Side-chain swaps in a minibinder against a nitrogen regulatory protein

The target is a nitrogen regulatory protein from Eubacteriales.

Target sequence: MSTIVKREMIFDNIKVESRDKREAIRIISHLCSRHNAAYELRLIDAFRKRELLDSTGFGGGIAMPHARIRGLCDPVFAVVRFAWPVEWEAIDGEPVDLAVVAITPAEPEKNKHLPTLAMLARKLMNDEFVYNLKHCTDKNQLYDYMLREMR

Starting binder, the first baseline: EEEEEEEMEEHRYLRALLKILRKRIKRLMKKIAEAEEEGEEDSEEAQALKEILEQVEKQFEAVMQLQFQ

The two are predicted to dock like this:
Amino acid sequence: MSTIVKREMIFDNIKVESRDKREAIRIISHLCSRHNAAYELRLIDAFRKRELLDSTGFGGGIAMPHARIRGLCDPVFAVVRFAWPVEWEAIDGEPVDLAVVAITPAEPEKNKHLPTLAMLARKLMNDEFVYNLKHCTDKNQLYDYMLREMR
Amino acid sequence: EEEEEEEMEEHRYLRALLKILRKRIKRLMKKIAEAEEEGEEDSEEAQALKEILEQVEKQFEAVMQLQFQ
């Protein structure tokens, strides 16, 4: 069955030199824009606007940065494992080494995957699930694991 | 301006609620794991914890959907 999980949106060993969430958001936007510079700028703006409302640091070493984009046809889901922890002002005060990224249509009628994203957020509360995500050997194994778990 | 402040307040409320739900979920999961370690996973107490956990997880998902909207 088709799924929100896409192989090209799985990123591993991503280095954020400053260990700061603002740089991390810029890098995430670059990765998710897939060589579209105008789109990259829109993503940066949208992620930063969301972060200004309150931190997307979920706890347990996880951030769930998310953004709404006008004109997007389908939600985009990405997984980013950082090479080292990034400061995110998370709700438990811990730095982040895994970002689970959601880019959703701004138009409400196009958000058919919100329950799936909410379920993923719930699964990220499970220590075993998070442990398995962080200990996949490479991005191919990470993709396969995510695909299996998000069925 | 005032709409932006109201939106920020709503998100702060939702974040505070998520903190509470997260803490409840983690505490419930810990208690259930402790019961499993002691071979009491089938007890009435462990079953009640699992039912409460399921309810709190549904509440968490509902709040997360508001965050994603």

All structures and outcomes here are computed predictions, not measurements, and real binding may differ.

Is predicted binding enhanced by methionine in place of the binder's Glu61 and valine in place of Gln69? Glu61, in the second helix, touches target Ala118 and Met119 and forms a salt bridge with Arg122; the terminal Gln69 meets target Arg68 and Leu114. No, it is diminished. Val69 keeps the terminal contacts, but Met61 loses target Arg122, which pairs with binder Glu57 instead, and binder Phe68 loses target Met64. Either swap could be responsible, and neither is kept.

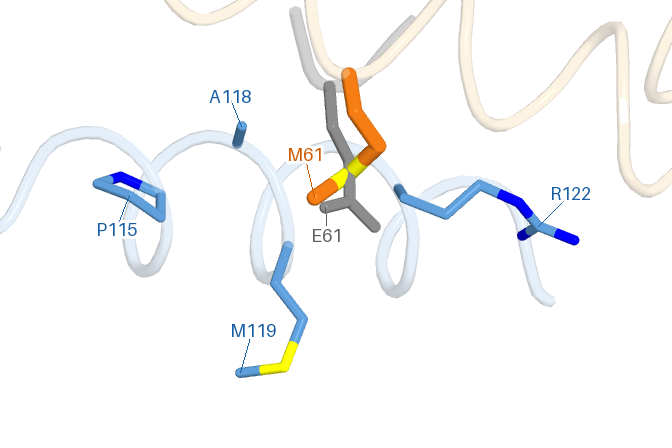
Methionine in place of Glu61 near target Ala118, Met119 and Arg122, with the old side chain gray, the new one orange and target residues blue. These views use one predicted model apiece and draw its polar contacts as dashes; some don't hold up in repeat predictions, and the text doesn't count them.

Is the variant with asparagine in place of Arg15, tyrosine in place of Arg22 and leucine in place of Phe68 predicted to be the better binder? These first-helix arginines pair with target Asp54 and Asp92, respectively, while Phe68 nestles against target Met64, His66, Leu114 and Leu117. No, it is predicted comparable, so the baseline stands. Both salt bridges disappear, and Leu68 reaches only target His66 and Leu117. New pairings, including binder Lys19 with target Asp54, may compensate.

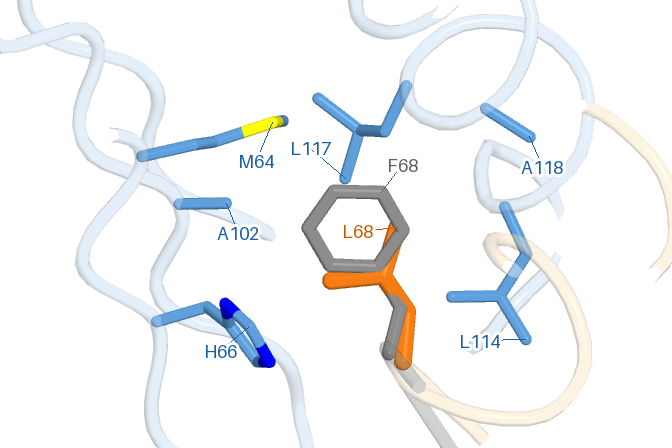
Leucine in place of Phe68 near target Met64, His66, Leu114 and Leu117.

Are isoleucine in place of Phe60, tryptophan in place of Glu61 and valine in place of Gln65 likely to strengthen binding? All three original residues lie against the target's helical stretch from Leu114 to Met125, and Phe60 also touches target Phe58. No, they probably weaken it greatly. The variant cannot be placed reliably on the target. Beta-branched isoleucine and valine may destabilize the second helix, or tryptophan may crowd the interface.

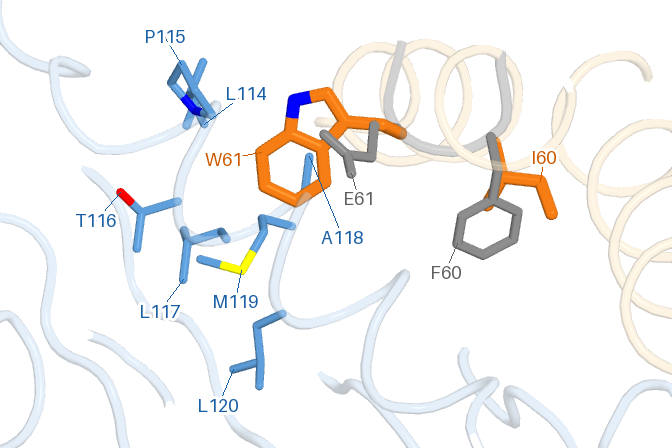
Tryptophan in place of Glu61 and isoleucine in place of Phe60, overlaid on the baseline pose near target Ala118 and Met119.

Should tyrosine in place of Met8, together with glycine in place of Leu66, be avoided? Met8 rests on target Leu53, while Leu66 makes no lasting target contact. Yes, predicted binding drops sharply. No dependable complex emerges, perhaps because flexible glycine loosens the second helix, though the bulkier tyrosine could also contribute.

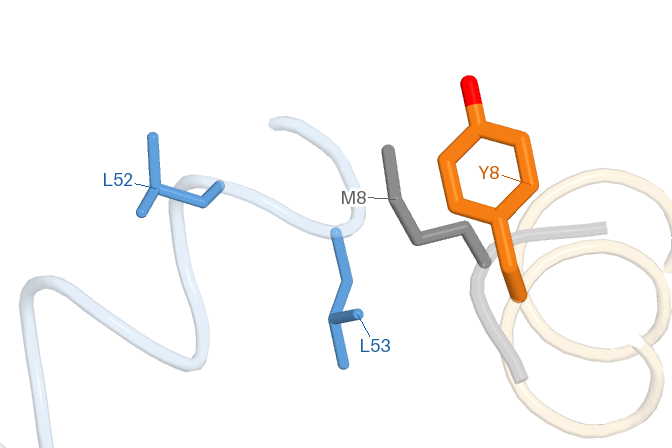
Tyrosine in place of Met8, overlaid on the baseline pose near target Leu52 and Leu53.

Do leucine in place of Arg22, lysine in place of Ile25 and arginine in place of Phe68 undermine what the baseline does well? Arg22 pairs with target Asp92, Ile25 touches target Met125, and Phe68 covers the patch around target Leu117. Yes, they are predicted to undermine it severely. The binder's position becomes uncertain, plausibly because two charges arrive at largely nonpolar contacts while a salt bridge is removed.

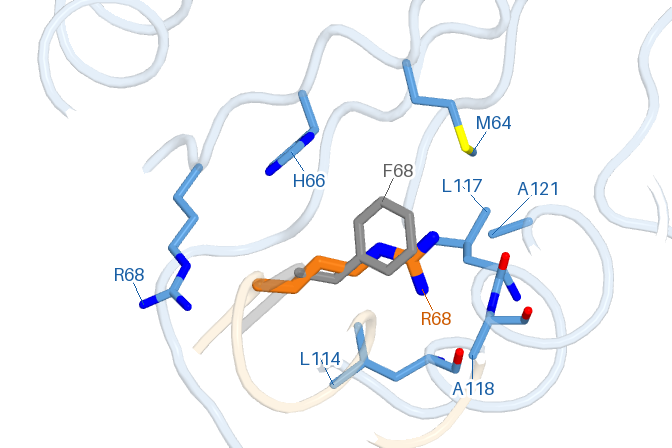
Arginine in place of Phe68, overlaid on the baseline pose near target His66, Arg68 and Leu117.

Is modelled binding enhanced by asparagine in place of Glu61 and tryptophan in place of Phe68? Glu61 pairs with target Arg122, and Phe68 sits by target His66 and Leu117. No, it is greatly diminished. There is no trustworthy pose to inspect, but tryptophan may be too large here, and asparagine is a poorer helix former than glutamate.

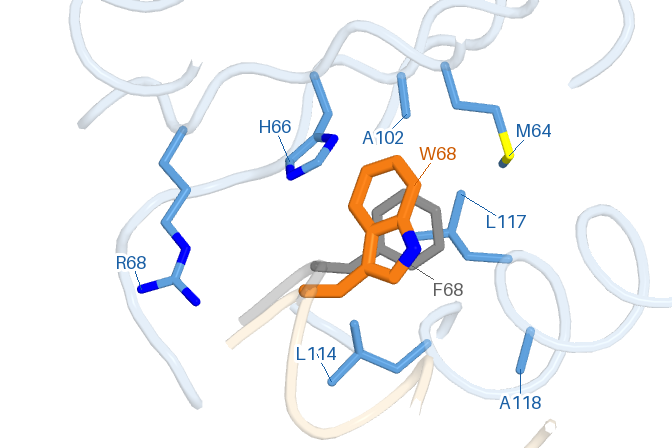
Tryptophan in place of Phe68 near target Met64, His66 and Leu117.

Is the variant with leucine in place of Met8 and alanine in place of Glu37 predicted to bind better? In the first helix, Met8 touches target Leu53 and Glu37 has no regular target partner. No, it is predicted comparable and is not kept. Leu8 still meets target Leu53 and Ala37 stays out of contact, suggesting that a similar nonpolar side chain can serve at position 8.

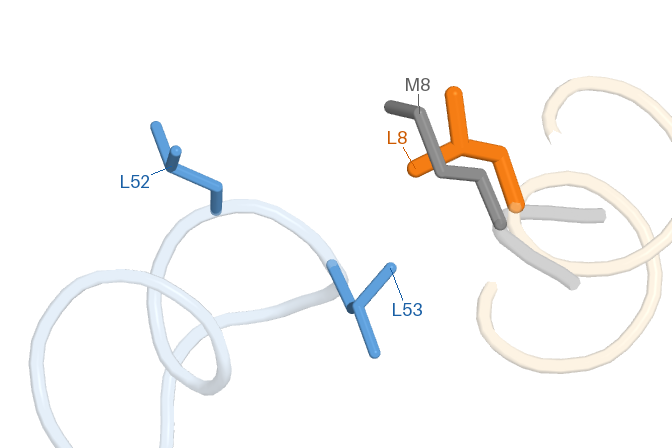
Leucine in place of Met8 near target Leu52 and Leu53.

Are histidine in place of Arg15, lysine in place of Glu57 and arginine in place of Phe60 likely to strengthen binding? Arg15 pairs with target Asp54 and hydrogen-bonds to the target backbone at Ser55 and Glu89; Glu57 and Phe60 both touch target Arg122. No, they probably weaken it severely. The prediction settles on no clear arrangement. Histidine may lack arginine's reach and charge, and the added positive charges may repel target Arg122.

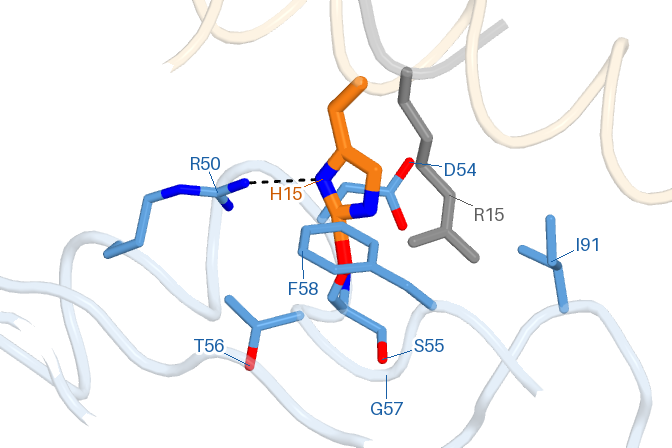
Histidine in place of Arg15 near target Asp54, Ser55 and Ile91.

Should isoleucine in place of Leu17, together with lysine in place of Met29, be avoided? Both sit in the first helix, but only Met29 steadily touches the target, at Met125. Yes, expected binding drops. The new contacts are too uncertain to read; lysine may suit that nonpolar neighbor poorly, or isoleucine may disturb the binder's own packing.

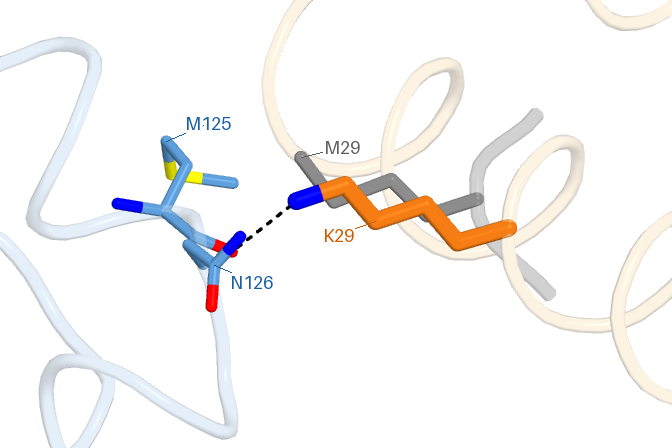
Lysine in place of Met29 near target Met125 and Asn126.

Do tyrosine in place of Arg22 and asparagine in place of Glu57 undermine the baseline? Arg22 lies along target Gly59, Ile91 and Met125 and pairs with Asp92, while Glu57 touches target Arg122. No, the variant is predicted to keep pace, though it is not adopted. Asn57 retains its contact, and Tyr22 preserves the packing without the salt bridge, suggesting that covering this surface is much of position 22's job.

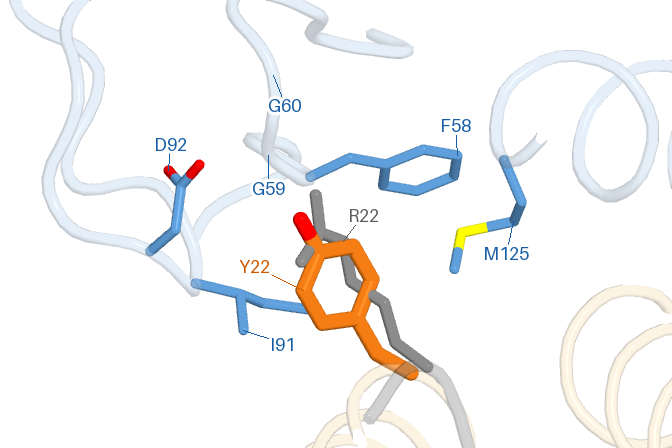
Tyrosine in place of Arg22 near target Gly59, Ile91, Asp92 and Met125.

Is predicted binding enhanced by isoleucine in place of Met8, glutamine in place of Met29 and alanine in place of Glu34? The methionines touch target Leu53 and Met125, respectively, and Glu34 makes no consistent target contact. Yes, it is enhanced, and this becomes the baseline. Ile8 only grazes target Leu53, Ala34 stays off the interface, and Gln29 hydrogen-bonds to the backbone of target Met125. Binder Glu57 also gains a salt bridge with target Arg122. These polar links may help, but no single swap can take the credit.

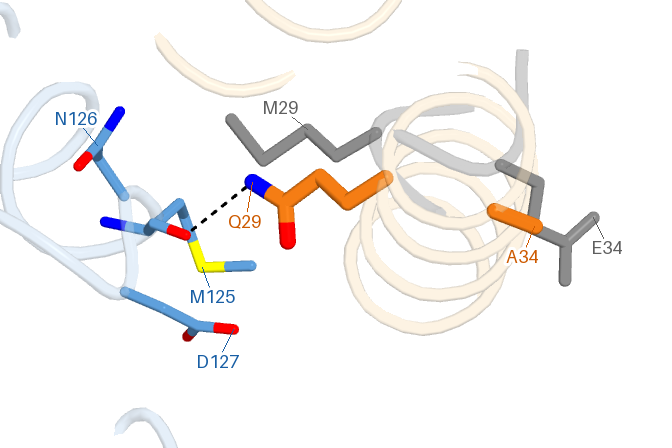
Glutamine in place of Met29 and alanine in place of Glu34, with target Met125, Asn126 and Asp127.

Is the variant with histidine in place of Arg22 and isoleucine in place of Lys26 predicted to be the better binder? Arg22 pairs with target Asp92; Lys26 pairs with target Asp127 and hydrogen-bonds to the Met125 backbone. No, it is predicted far worse. No convincing pose remains, possibly because these shorter, largely uncharged side chains cannot engage the two aspartates.

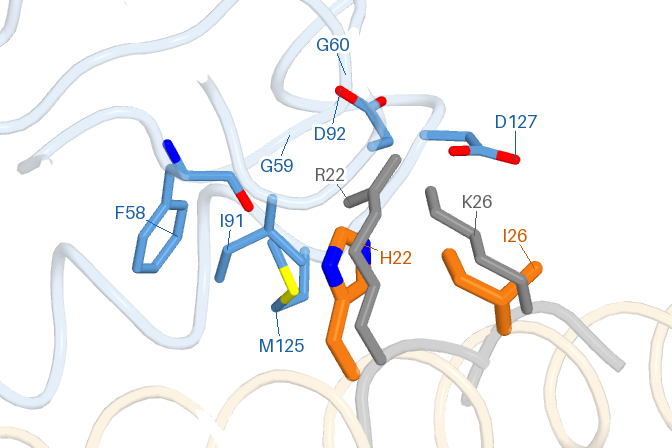
Histidine in place of Arg22 and isoleucine in place of Lys26 near target Asp92, Met125 and Asp127.

Is isoleucine in place of Gln67 likely to strengthen binding? Near the end of the second helix, Gln67 hydrogen-bonds to target Arg50 and, through its backbone, to target His66. Yes, likely, and the swap joins the baseline. Ile67 gives up those bonds to rest against target Phe58, which binder Leu18 now touches too. This lone swap suggests that nonpolar packing around that ring is worth more than the lost bonds.

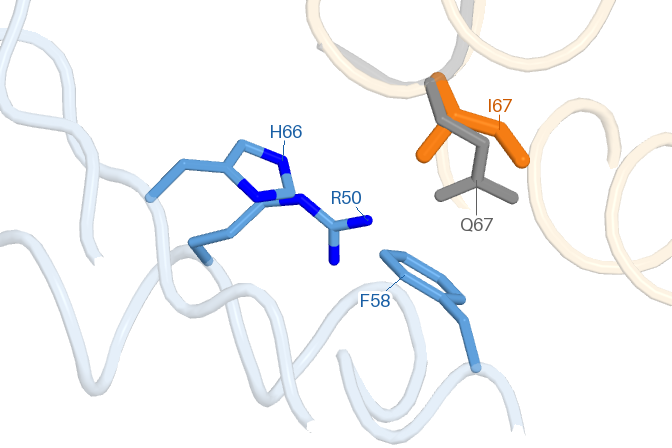
Isoleucine in place of Gln67 near target Arg50, Phe58 and His66.

Should methionine in place of Glu61, together with glutamate in place of Gln65, be avoided? Glu61 touches target Ala118 and Met119 and pairs with Arg122; Gln65 touches target Leu114, Pro115 and Ala118. No, the pair boosts predicted binding and is carried forward. Met61 keeps all three neighbors without the salt bridge, and Glu65 keeps target Leu114 and Pro115. Methionine may suit this partly nonpolar surface, but it also appears in the poorer first variant, so any benefit seems to depend on its surroundings.

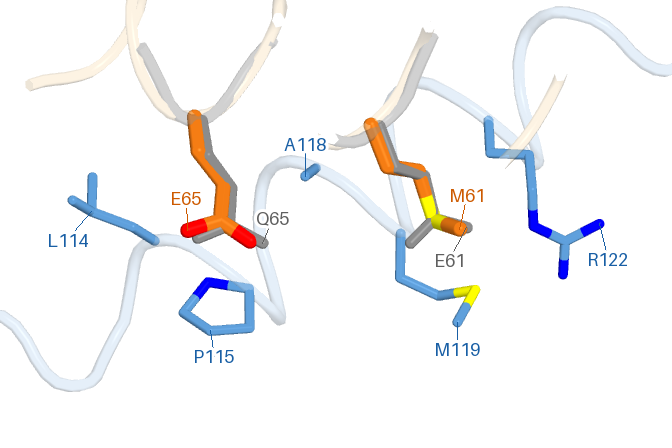
Methionine in place of Glu61 and glutamate in place of Gln65 near target Leu114, Pro115, Met119 and Arg122.

Do aspartate in place of Met61, methionine in place of Glu65 and leucine in place of Phe68 undermine the baseline's strengths? Met61 and Glu65 hold the contacts just described, and Phe68 now touches target Met64, His66, Leu117 and Ala121. Yes, they are predicted to undermine them badly. Asp61 forms a salt bridge with target Arg122 but loses Met119, Met65 keeps the same neighbors, and Leu68 loses target Met64 and Ala121. The restored charge pair apparently cannot offset thinner nonpolar packing.

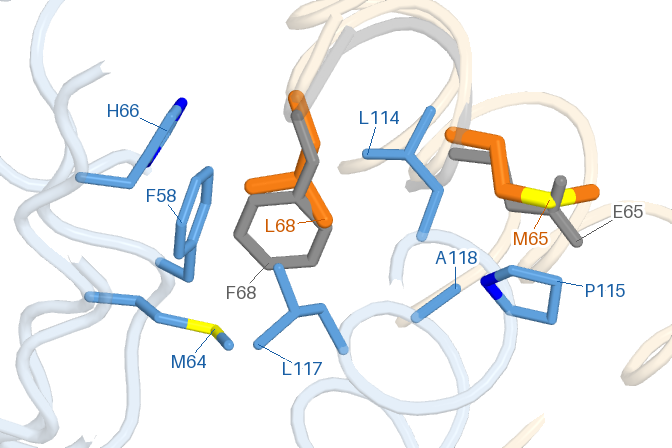
Leucine in place of Phe68 and methionine in place of Glu65 near target Met64, His66, Leu114 and Leu117.

Is computed binding enhanced by arginine in place of Glu10 and glutamate in place of Ile52? They lie in the first and second helices, respectively, and neither steadily touches the target. Yes, it is enhanced, and both swaps are kept. Neither new residue makes a lasting target contact, so the contacts do not explain the gain.

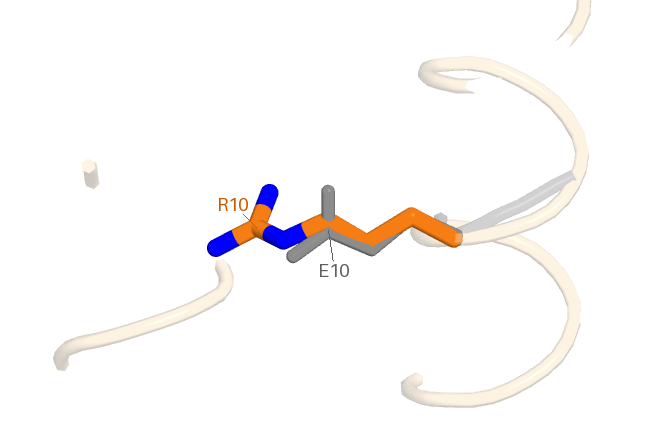
Arginine in place of Glu10, with no target residue near enough to draw.

The best design overall carries Ile8, Arg10, Gln29, Ala34, Glu52, Met61, Glu65 and Ile67. It is predicted to bind far better than the start, with a confidently modelled interface.

Final sequence: EEEEEEEIERHRYLRALLKILRKRIKRLQKKIAAAEEEGEEDSEEAQALKEELEQVEKQFMAVMELIFQ

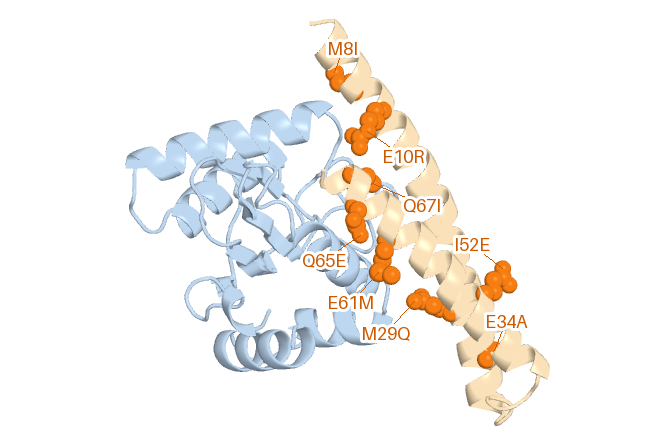
The final complex, with the target pale blue, the binder pale orange and side chains changed from the start as orange spheres.

Along the binder's first helix, the predictions favor long, positive side chains at positions 15, 22 and 26, facing target Asp54, Asp92 and Asp127, although tyrosine is tolerated at 22. They also favor aliphatic residues at 8 and 25, against target Leu53 and Met125, and accommodate glutamine at 29, bonded to the target backbone.

Along the second helix, they favor nonpolar packing: Phe60, Met61 and the binder's Met64 cover the surface formed by target Phe58 and the helix around Ala118, while Phe68 sits by target Met64, His66 and Leu117. Binder Glu57 adds a salt bridge to target Arg122. Isoleucine is preferred over glutamine at 67, though its contact with target Phe58 does not persist in the final model.

The predictions disfavor replacing either phenylalanine, especially with a charged residue, shortening positions 22 and 26 together, and putting glycine in the second helix. Each of these cautions comes from combined swaps, so the cost of any one swap remains an inference.